The target is a DUF4440 domain-containing protein from Acidobacteriaceae.

Target sequence: MTAKTVLQTHHLVFYQALLDQDWSSLAELYADDYSLVRSNGSALSKEEVLTDLQSGDLVFRSIKLTNVLVRLIGSVALLTGDSQTIAERGGVEFVSHFRLVAVYVEDEGRIRLLHFQSTDIPAAHNAWLG

Starting antibody Fv, with heavy (H:) and light (L:) chains each numbered sequentially: VH: EVQLQQSGPELVQPGASVKISCKTSGYKFTPNDIHWVKQSHGKSLEWIGGIYPGKGITSYKQSFKDKATLTVDKSSSTAYMELNSLTSEDSAVYYCATQRFKYWGQGTLVTVSA VL: DILLTQSPAILSVSPGERVSFSCRASQSVDNDLHWFQQRINGSPRLLIEYVFFLHSGIPSRFSGSGSGTDFTLTINSVESEDIADYYCQQDSGDPYTFGSGTKLEIK

Predicted structure:
């Protein structure tokens, strides 16, 4: 597992699956004990996150990643960066701007997403939107 | 297999309108943006705009806001672009493409004759 | 608008030679830089996503490198089927833009 393969997985497997609604690929990427912490503080298990996504209530339209950094520590990778996301919840469009951490692990030669967590950037920092 | 099949060539007079179709197959239409691109003879590619089929939400390059109108028909998985008030400067090949430009239609030649 | 400048406008090489295509962005596009091939009378074809990653079905003789504002597409050993125009494209900023293009000719 290298910084380049982590970055490739993040863009071409993780984000791509969200944008394409490819839930089977997403389920394979997630570690069995995957956890998600959203900006509002809610914590979801793999099953809970997949149920929410499969319902169609949350739909991603655009995901942009900037200021990305990958740190390798043994068999663990920490990907950090800033994201602007355009999505819909219950048919209502919203834009989110947040800092994130994605924790990747290598398990039997496969890269798995173990943890994803985001922290909202206040609206004063969103002046670059538009 | 992902396919984008565009309508055939158009020969039109100045001031007319034309509507180009882009029928898609082989992927989930509704959650995936469709983009339109102009290529004038011997020139590079120019993004016109895109449409999100789920809600019909459109985005346009500023120079095309008053020229192009993007729509979709979800029941037939078909995207449309209408070009209005045609001039000779609108003569070009027009492409539709999927999200991130991964797959492209074959192109539609529009010729605006005097 | 983010301007993508490609140089040179025309590359003329012999079969089997290594060739490199340059793309320079007017501002940072991070890793949101992609490469396309367009053969005569053909539609654009995605070659490389996110600077580095070959799209499915693209021969391994193609590779990409660079970061920020300076990007390179490389063909390790040019084949006759590689005669085409090559474009870089960014989707970091609105509007999306394509480069000016580089034509590859085989001597």
């Amino acid at each position: 597992m290298t910084a380049k393969t982590v970055l490739q997985t993040h863009h071409l497997v993780f984000y791509q699956a969200l944008l394409d609604q490819d839930w089977s690929s997403l389920a394979e990427l997630y570690a069995d004990d995957y956890s998600l912490v959203r900006s509002n503080g809610s914590a979801l298990s793999k099953e809970e996150v997949l149920t929410d996504l499969q319902s169609g209530d949350l739909v991603f339209r655009s995901i942009k990643l900037t200021n990305v950094l990958v740190r390798l520590i043994g068999s663990v990778a920490l990907l950090t960066g800033d994201s602007q996301t355009i999505a819909e919840r219950g048919g209502v469009e919203f834009v989110s701007h947040f800092r994130l951490v994605a924790v990747y692990v290598e398990d039997e030669g496969r890269i798995r997403l173990l943890h994803f967590q985001s922290t909202d950037i206040p609206a004063a920092h969103n002046a670059w939107l538009g | 297999e992902v396919q984008l099949q565009q309508s055939g060539p158009e020969l039109v007079q100045p001031g007319a309108s034309v509507k180009i179709s882009c029928k898609t197959s082989g992927y989930k239409f509704t959650p995936n943006d469709i983009h339109w691109v102009k290529q004038s003879h011997g020139k590079s590619l120019e993004w016109i705009g895109g449409i999100y089929p789920g809600k019909g939400i459109t985005s346009y390059k500023q120079s095309f806001k008053d020229k192009a109108t993007l729509t979709v028909d979800k029941s037939s998985s078909t995207a449309y672009m209408e070009l209005n008030s045609l001039t000779s400067e609108d003569s070009a090949v027009y492409y539709c493409a999927t999200q991130r430009f991964k797959y492209w239609g074959q192109g539609t030649l529009v010729t605006v004759s005097a | 608008d983010i301007l993508l400048t490609q140089s040179p406008a025309i590359l003329s090489v012999s079969p089997g030679e290594r060739v490199s295509f340059s793309c320079r962005a007017s501002q940072s596009v991070d890793n949101d830089l992609h490469w396309f091939q367009q053969r005569i009378n053909g539609s654009p074809r995605l070659l490389i996503e996110y600077v580095f990653f070959l799209h499915s079905g693209i021969p391994s003789r193609f590779s990409g490198s660079g970061s920020g504002t300076d990007f390179t597409l490389t063909i390790n050993s040019v084949e006759s089927e590689d005669i085409a125009d090559y474009y870089c494209q960014q989707d970091s900023g609105d509007p999306y833009t394509f480069g000016s293009g580089t034509k590859l000719e085989i001597k």

Every structure and binding outcome here is computed, not measured.

What's the likely effect of threonine in place of H:Ile57?

Prediction: Likely no real change in binding. In CDR-H2, isoleucine rests against the target's Arg61, a strand residue, while the smaller, more polar threonine only grazes it. This packing appears to contribute little, and the starting design remains the baseline.

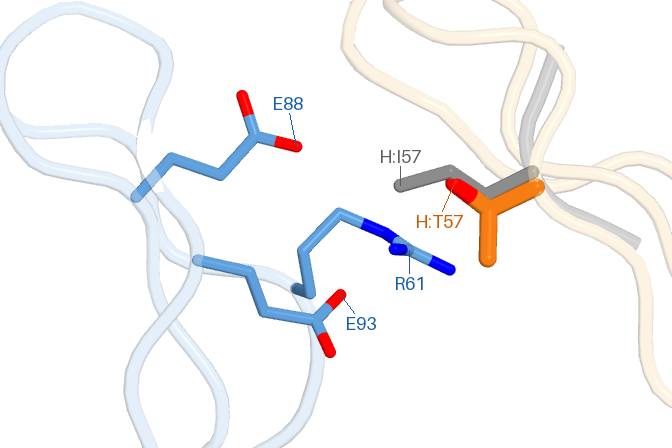
Threonine (orange) in place of H:Ile57 (gray), with target residues Arg61, Glu88 and Glu93 in blue. These views use one predicted model apiece and draw its polar contacts as dashes; only those that persist from model to model count as bonds in the text.

Do tyrosine in place of H:Lys28 and methionine in place of L:Asn31 weaken or strengthen binding?

Prediction: They weaken it greatly. The CDR-H1 lysine hydrogen-bonds to the backbone of target Gln21, and the CDR-L1 asparagine brushes target Leu7 and Val68. The mutant cannot be placed reliably on the target, so its contacts offer no explanation, and neither substitution can be singled out. Both are dropped.

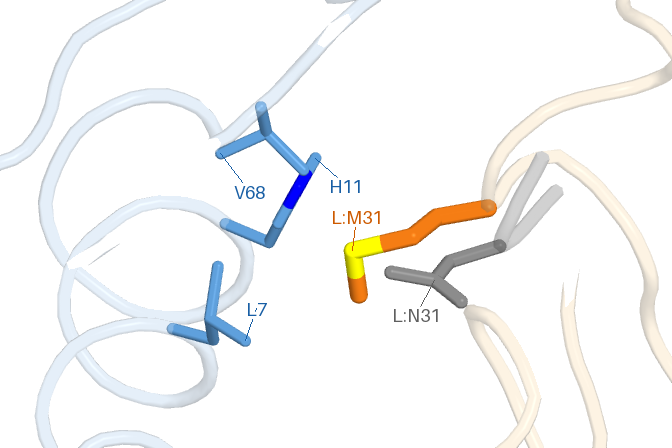
Methionine in place of L:Asn31, with target Leu7, His11 and Val68.

How do serine in place of H:Tyr52 and lysine in place of L:Tyr50 change binding?

Prediction: They erode it severely. H:Tyr52 in CDR-H2 lies against target Arg61, and L:Tyr50 in CDR-L2 against His11 and Leu12 on a target helix. No dependable binding arrangement emerges for the mutant. Losing the broad aromatic surfaces is a plausible cause, though the share of each is unknown. The baseline stands.

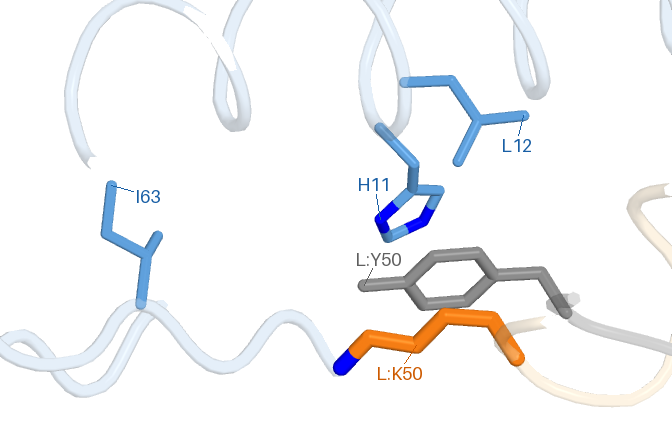
Lysine in place of L:Tyr50, with target His11, Leu12 and Ile63.

Is the mutant with phenylalanine in place of H:Tyr52 worth synthesizing for tighter binding?

Prediction: No, it probably binds worse. Phenylalanine retains a ring that could meet target Arg61 and lacks only the hydroxyl, yet the antibody's position on the target becomes uncertain. The contacts do not explain the loss, and this mutant is set aside.

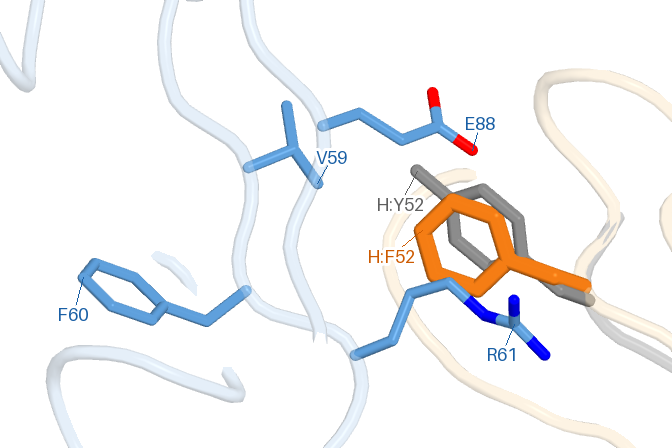
Phenylalanine in place of H:Tyr52, with target Val59, Phe60, Arg61 and Glu88.

What's the likely effect of tyrosine in place of L:Phe53?

Prediction: Likely a large loss in binding. This CDR-L2 ring sits against Lys4, Gln8 and Leu12 along the target helix. An added hydroxyl might crowd that surface or be buried without a partner, but the mutant gives no trustworthy complex in which to check. Phenylalanine stays.

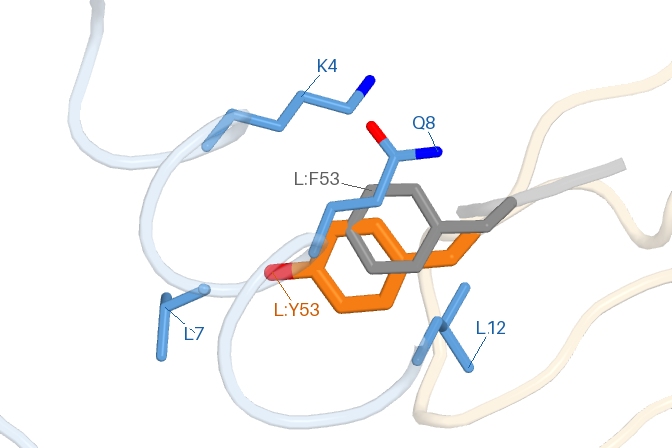
Tyrosine in place of L:Phe53, with target Lys4, Leu7, Gln8 and Leu12.

Do phenylalanine in place of H:Tyr52 and arginine in place of H:Lys102 together weaken or strengthen binding?

Prediction: They strengthen it. In CDR-H3, lysine hardly reaches target Gln16, whereas arginine lies against it and forms a hydrogen bond. H:Phe52 meets target Val59 as well as Arg61. Elsewhere, H:Lys55 loses its packing with target Glu88, and H:Gln99 its hydrogen bond to the Arg61 backbone.

Since the phenylalanine alone is unfavorable, the arginine appears to make the difference, perhaps because its longer reach and flat guanidinium group suit the glutamine's amide. Both substitutions enter the baseline.

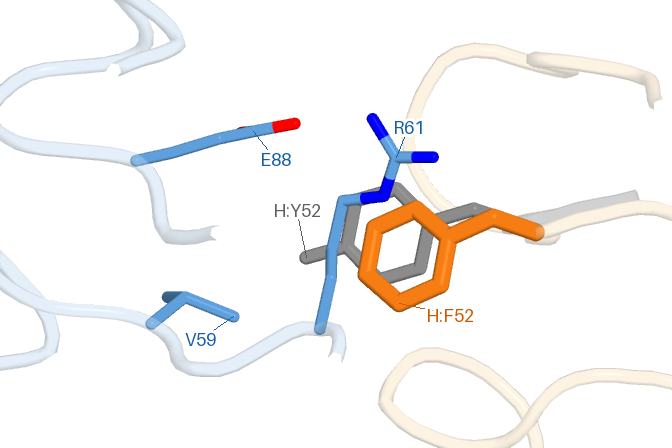
Phenylalanine in place of H:Tyr52, with target Val59, Arg61 and Glu88.

How do arginine in place of H:Gln99 and methionine in place of L:Phe52 change binding?

Prediction: They boost it greatly. The CDR-H3 glutamine only skims target Gln16, Leu19, Asp20 and Arg61. Arginine packs against Leu19 and forms a salt bridge with Asp20, a natural match for a long side chain with a positive tip. H:Asn32 also gains a hydrogen bond to Asp20.

In CDR-L2, methionine meets target Lys4 as phenylalanine does, while the framework residue L:Glu49 loses its packing with target Leu12. The contacts around Asp20 suggest a reason for the gain, but the two substitutions are not tested apart. Both are carried forward.

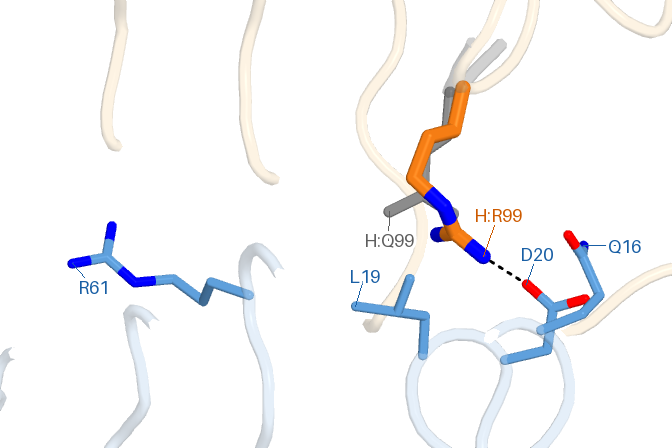
Arginine in place of H:Gln99, with target Gln16, Leu19, Asp20 and Arg61.

If the goal is tighter binding, is it worth making leucine in place of H:Arg99 with histidine in place of L:Asn31?

Prediction: No, this mutant probably binds far worse. Leucine touches target Asp20 but cannot pair with its charge. The packing with target Leu19 and the hydrogen bond from H:Asn32 also disappear, although L:Asp91 gains a salt bridge to target Lys64. Histidine, like asparagine, only brushes target Val68. Leaving Asp20 without its partners is the likelier cause, though the histidine may contribute. Neither substitution is kept.

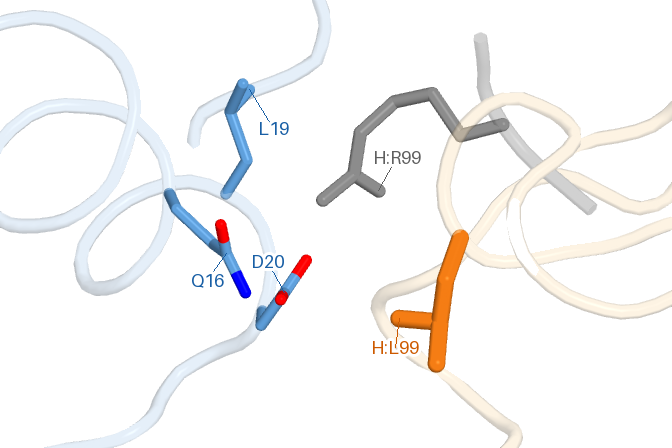
Leucine in place of H:Arg99, with target Gln16, Leu19 and Asp20.

What's the likely effect of asparagine in place of H:Lys28 and aspartate in place of L:Ser92?

Prediction: Likely no real change. Asparagine exchanges the lysine's packing and backbone hydrogen bond at target Gln21 for a bond to the backbone of Asp20. In CDR-L3, where serine scarcely meets target Lys64, aspartate makes a salt bridge and a backbone hydrogen bond with it. H:Pro31 gains packing with Asp20, while L:Phe53 loses it with target Leu12. These trades may simply cancel, and the baseline is unchanged.

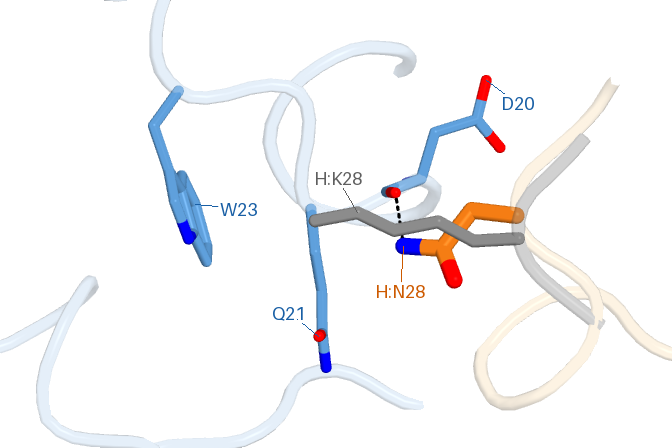
Asparagine in place of H:Lys28, with target Asp20, Gln21 and Trp23.

Does tryptophan in place of H:Pro31 weaken or strengthen binding?

Prediction: It weakens it sharply. The compact CDR-H1 proline sits against Gln21 in a target loop. Tryptophan may be too bulky there, or CDR-H1 may need proline's rigidity, but with no reliable placement of the mutant both ideas remain conjecture. Proline is retained.

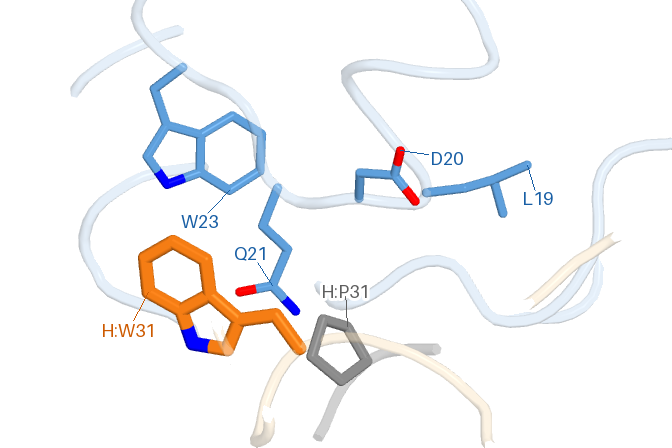
Tryptophan in place of H:Pro31, with target Leu19, Asp20, Gln21 and Trp23.

How does serine in place of L:Tyr50 change binding?

Prediction: It erodes it severely. Tyrosine covers target His11 and Leu12, while serine holds no consistent contact. Its neighbors L:Met52 and L:Phe53 both lose their packing with target Lys4. New contacts from L:Phe53 to His11 and from L:Asp91 to target Lys64 do not compensate. The large ring seems to seat CDR-L2 on the helix, and it stays in the baseline.

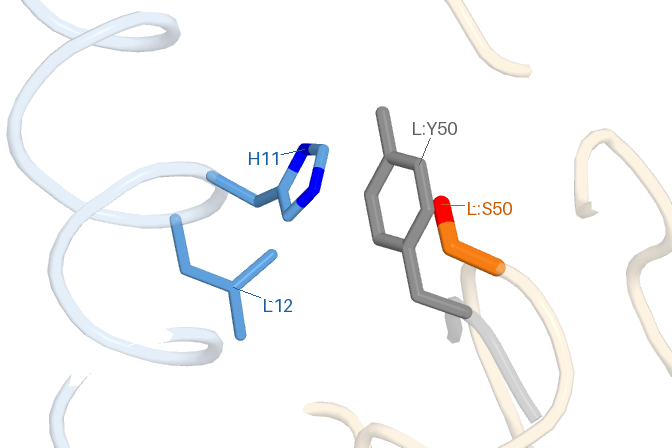
Serine in place of L:Tyr50, with target His11 and Leu12.

Is the mutant with leucine in place of L:Ser92 worth synthesizing for tighter binding?

Prediction: Yes, it likely binds better. Serine makes only glancing contact with target Lys64, whereas leucine settles against Thr66 on the same strand, whose methyl group offers a nonpolar partner. L:Asp30 gains a hydrogen bond to the backbone of target Asn67, L:Asp91 a salt bridge to Lys64, and H:Pro31 packing with target Asp20.

The last two contacts also appear in mutants that bring no improvement, so the fit around Thr66 and Asn67 is the more persuasive explanation. Leucine joins the baseline.

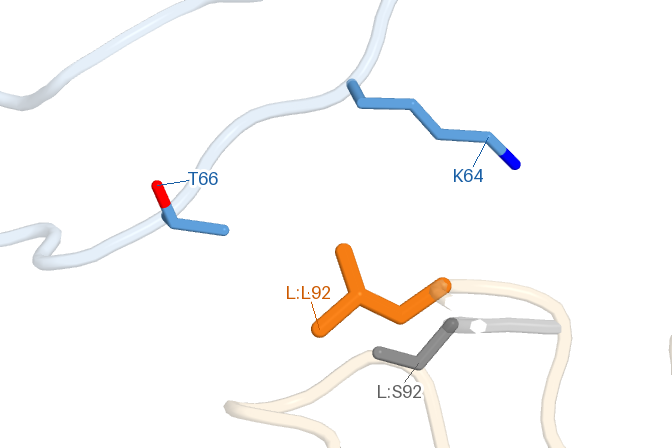
Leucine in place of L:Ser92, with target Lys64 and Thr66.

What's the likely effect of lysine in place of H:Ile57 and tyrosine in place of H:Arg99?

Prediction: Likely a large loss in binding. Lysine trades packing with target Arg61 for a salt bridge to Glu93. Tyrosine leans on target Asp20 but gives up the arginine's salt bridge and its contact with Leu19, and H:Asn32 loses its hydrogen bond. H:Arg100 takes over both of the arginine's contacts, apparently without being an adequate stand-in, though the lysine may share the blame. Both substitutions are discarded.

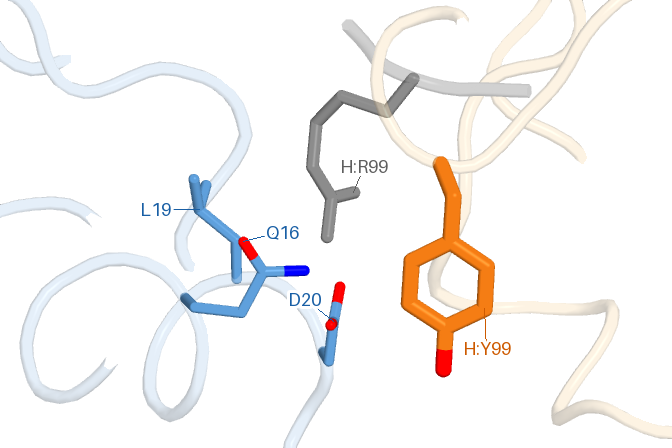
Tyrosine in place of H:Arg99, with target Gln16, Leu19 and Asp20.

Do serine in place of H:Lys55 and leucine in place of L:Asn31 weaken or strengthen binding?

Prediction: Neither; it holds about steady. In the current baseline, the CDR-H2 lysine lies against target Glu88 and Gly91, forming a salt bridge with the first and a hydrogen bond to the backbone of the second. Serine merely grazes target Arg61 and Glu88. Leucine, meanwhile, replaces a faint touch on target Val68 with packing against Leu7. Either this offsets the loss or neither position matters much. The baseline stands.

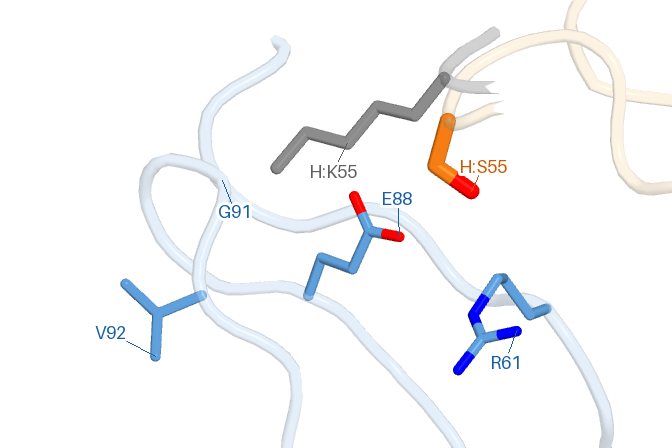
Serine in place of H:Lys55, with target Arg61, Glu88, Gly91 and Val92.

How does glycine in place of H:Pro31 change binding?

Prediction: It erodes it. Proline fits against target Asp20 and Gln21, while glycine only skims them and Leu19, and the adjacent H:Asn32 loses its hydrogen bond to Asp20. As both tryptophan and glycine fare worse, proline's shape and rigidity probably matter here. It is kept.

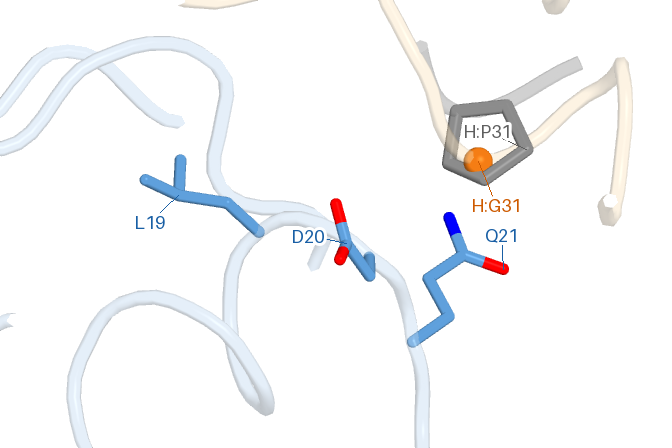
Glycine in place of H:Pro31, with target Leu19, Asp20 and Gln21.

The best design overall carries phenylalanine in place of H:Tyr52, arginine in place of both H:Gln99 and H:Lys102, methionine in place of L:Phe52, and leucine in place of L:Ser92. It is predicted to bind far better than the starting antibody, and its interface is modelled with confidence.

Final sequence: VH: EVQLQQSGPELVQPGASVKISCKTSGYKFTPNDIHWVKQSHGKSLEWIGGIFPGKGITSYKQSFKDKATLTVDKSSSTAYMELNSLTSEDSAVYYCATRRFRYWGQGTLVTVSA VL: DILLTQSPAILSVSPGERVSFSCRASQSVDNDLHWFQQRINGSPRLLIEYVMFLHSGIPSRFSGSGSGTDFTLTINSVESEDIADYYCQQDLGDPYTFGSGTKLEIK

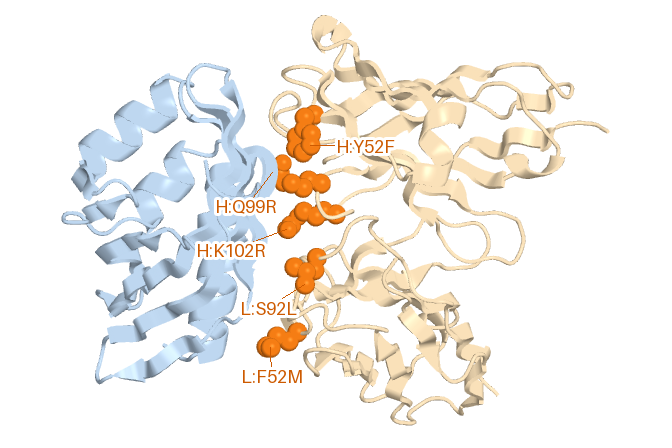
The final complex, with the target in pale blue, the antibody in pale orange and the side chains that differ from the start as orange spheres.

What, then, does this target want from a binder? On the heavy chain, the predictions favor long, positively charged hydrogen-bond donors facing its helical surface: H:Arg99 for target Leu19 and Asp20, and H:Arg102 for Gln16. Beside them, a compact, rigid H:Pro31 and a polar H:Asn32 complete the patch around Asp20. A ring at H:52 meets target Arg61, though phenylalanine there is favored only in the company of H:Arg102.

On the light chain, they favor aromatic packing from L:Tyr50 and L:Phe53 along the target helix between Lys4 and Leu12, with L:Met52 alongside, and a nonpolar L:Leu92 against target Thr66, supported by L:Asp30 and L:Asp91.

They argue against leucine or tyrosine at H:99, although each is tested only in a pair, and against removing the ring at L:50, adding a hydroxyl at L:53, or making H:31 bulky or flexible. H:57 and perhaps H:55 look more forgiving, and an extra salt bridge is no guarantee of tighter predicted binding.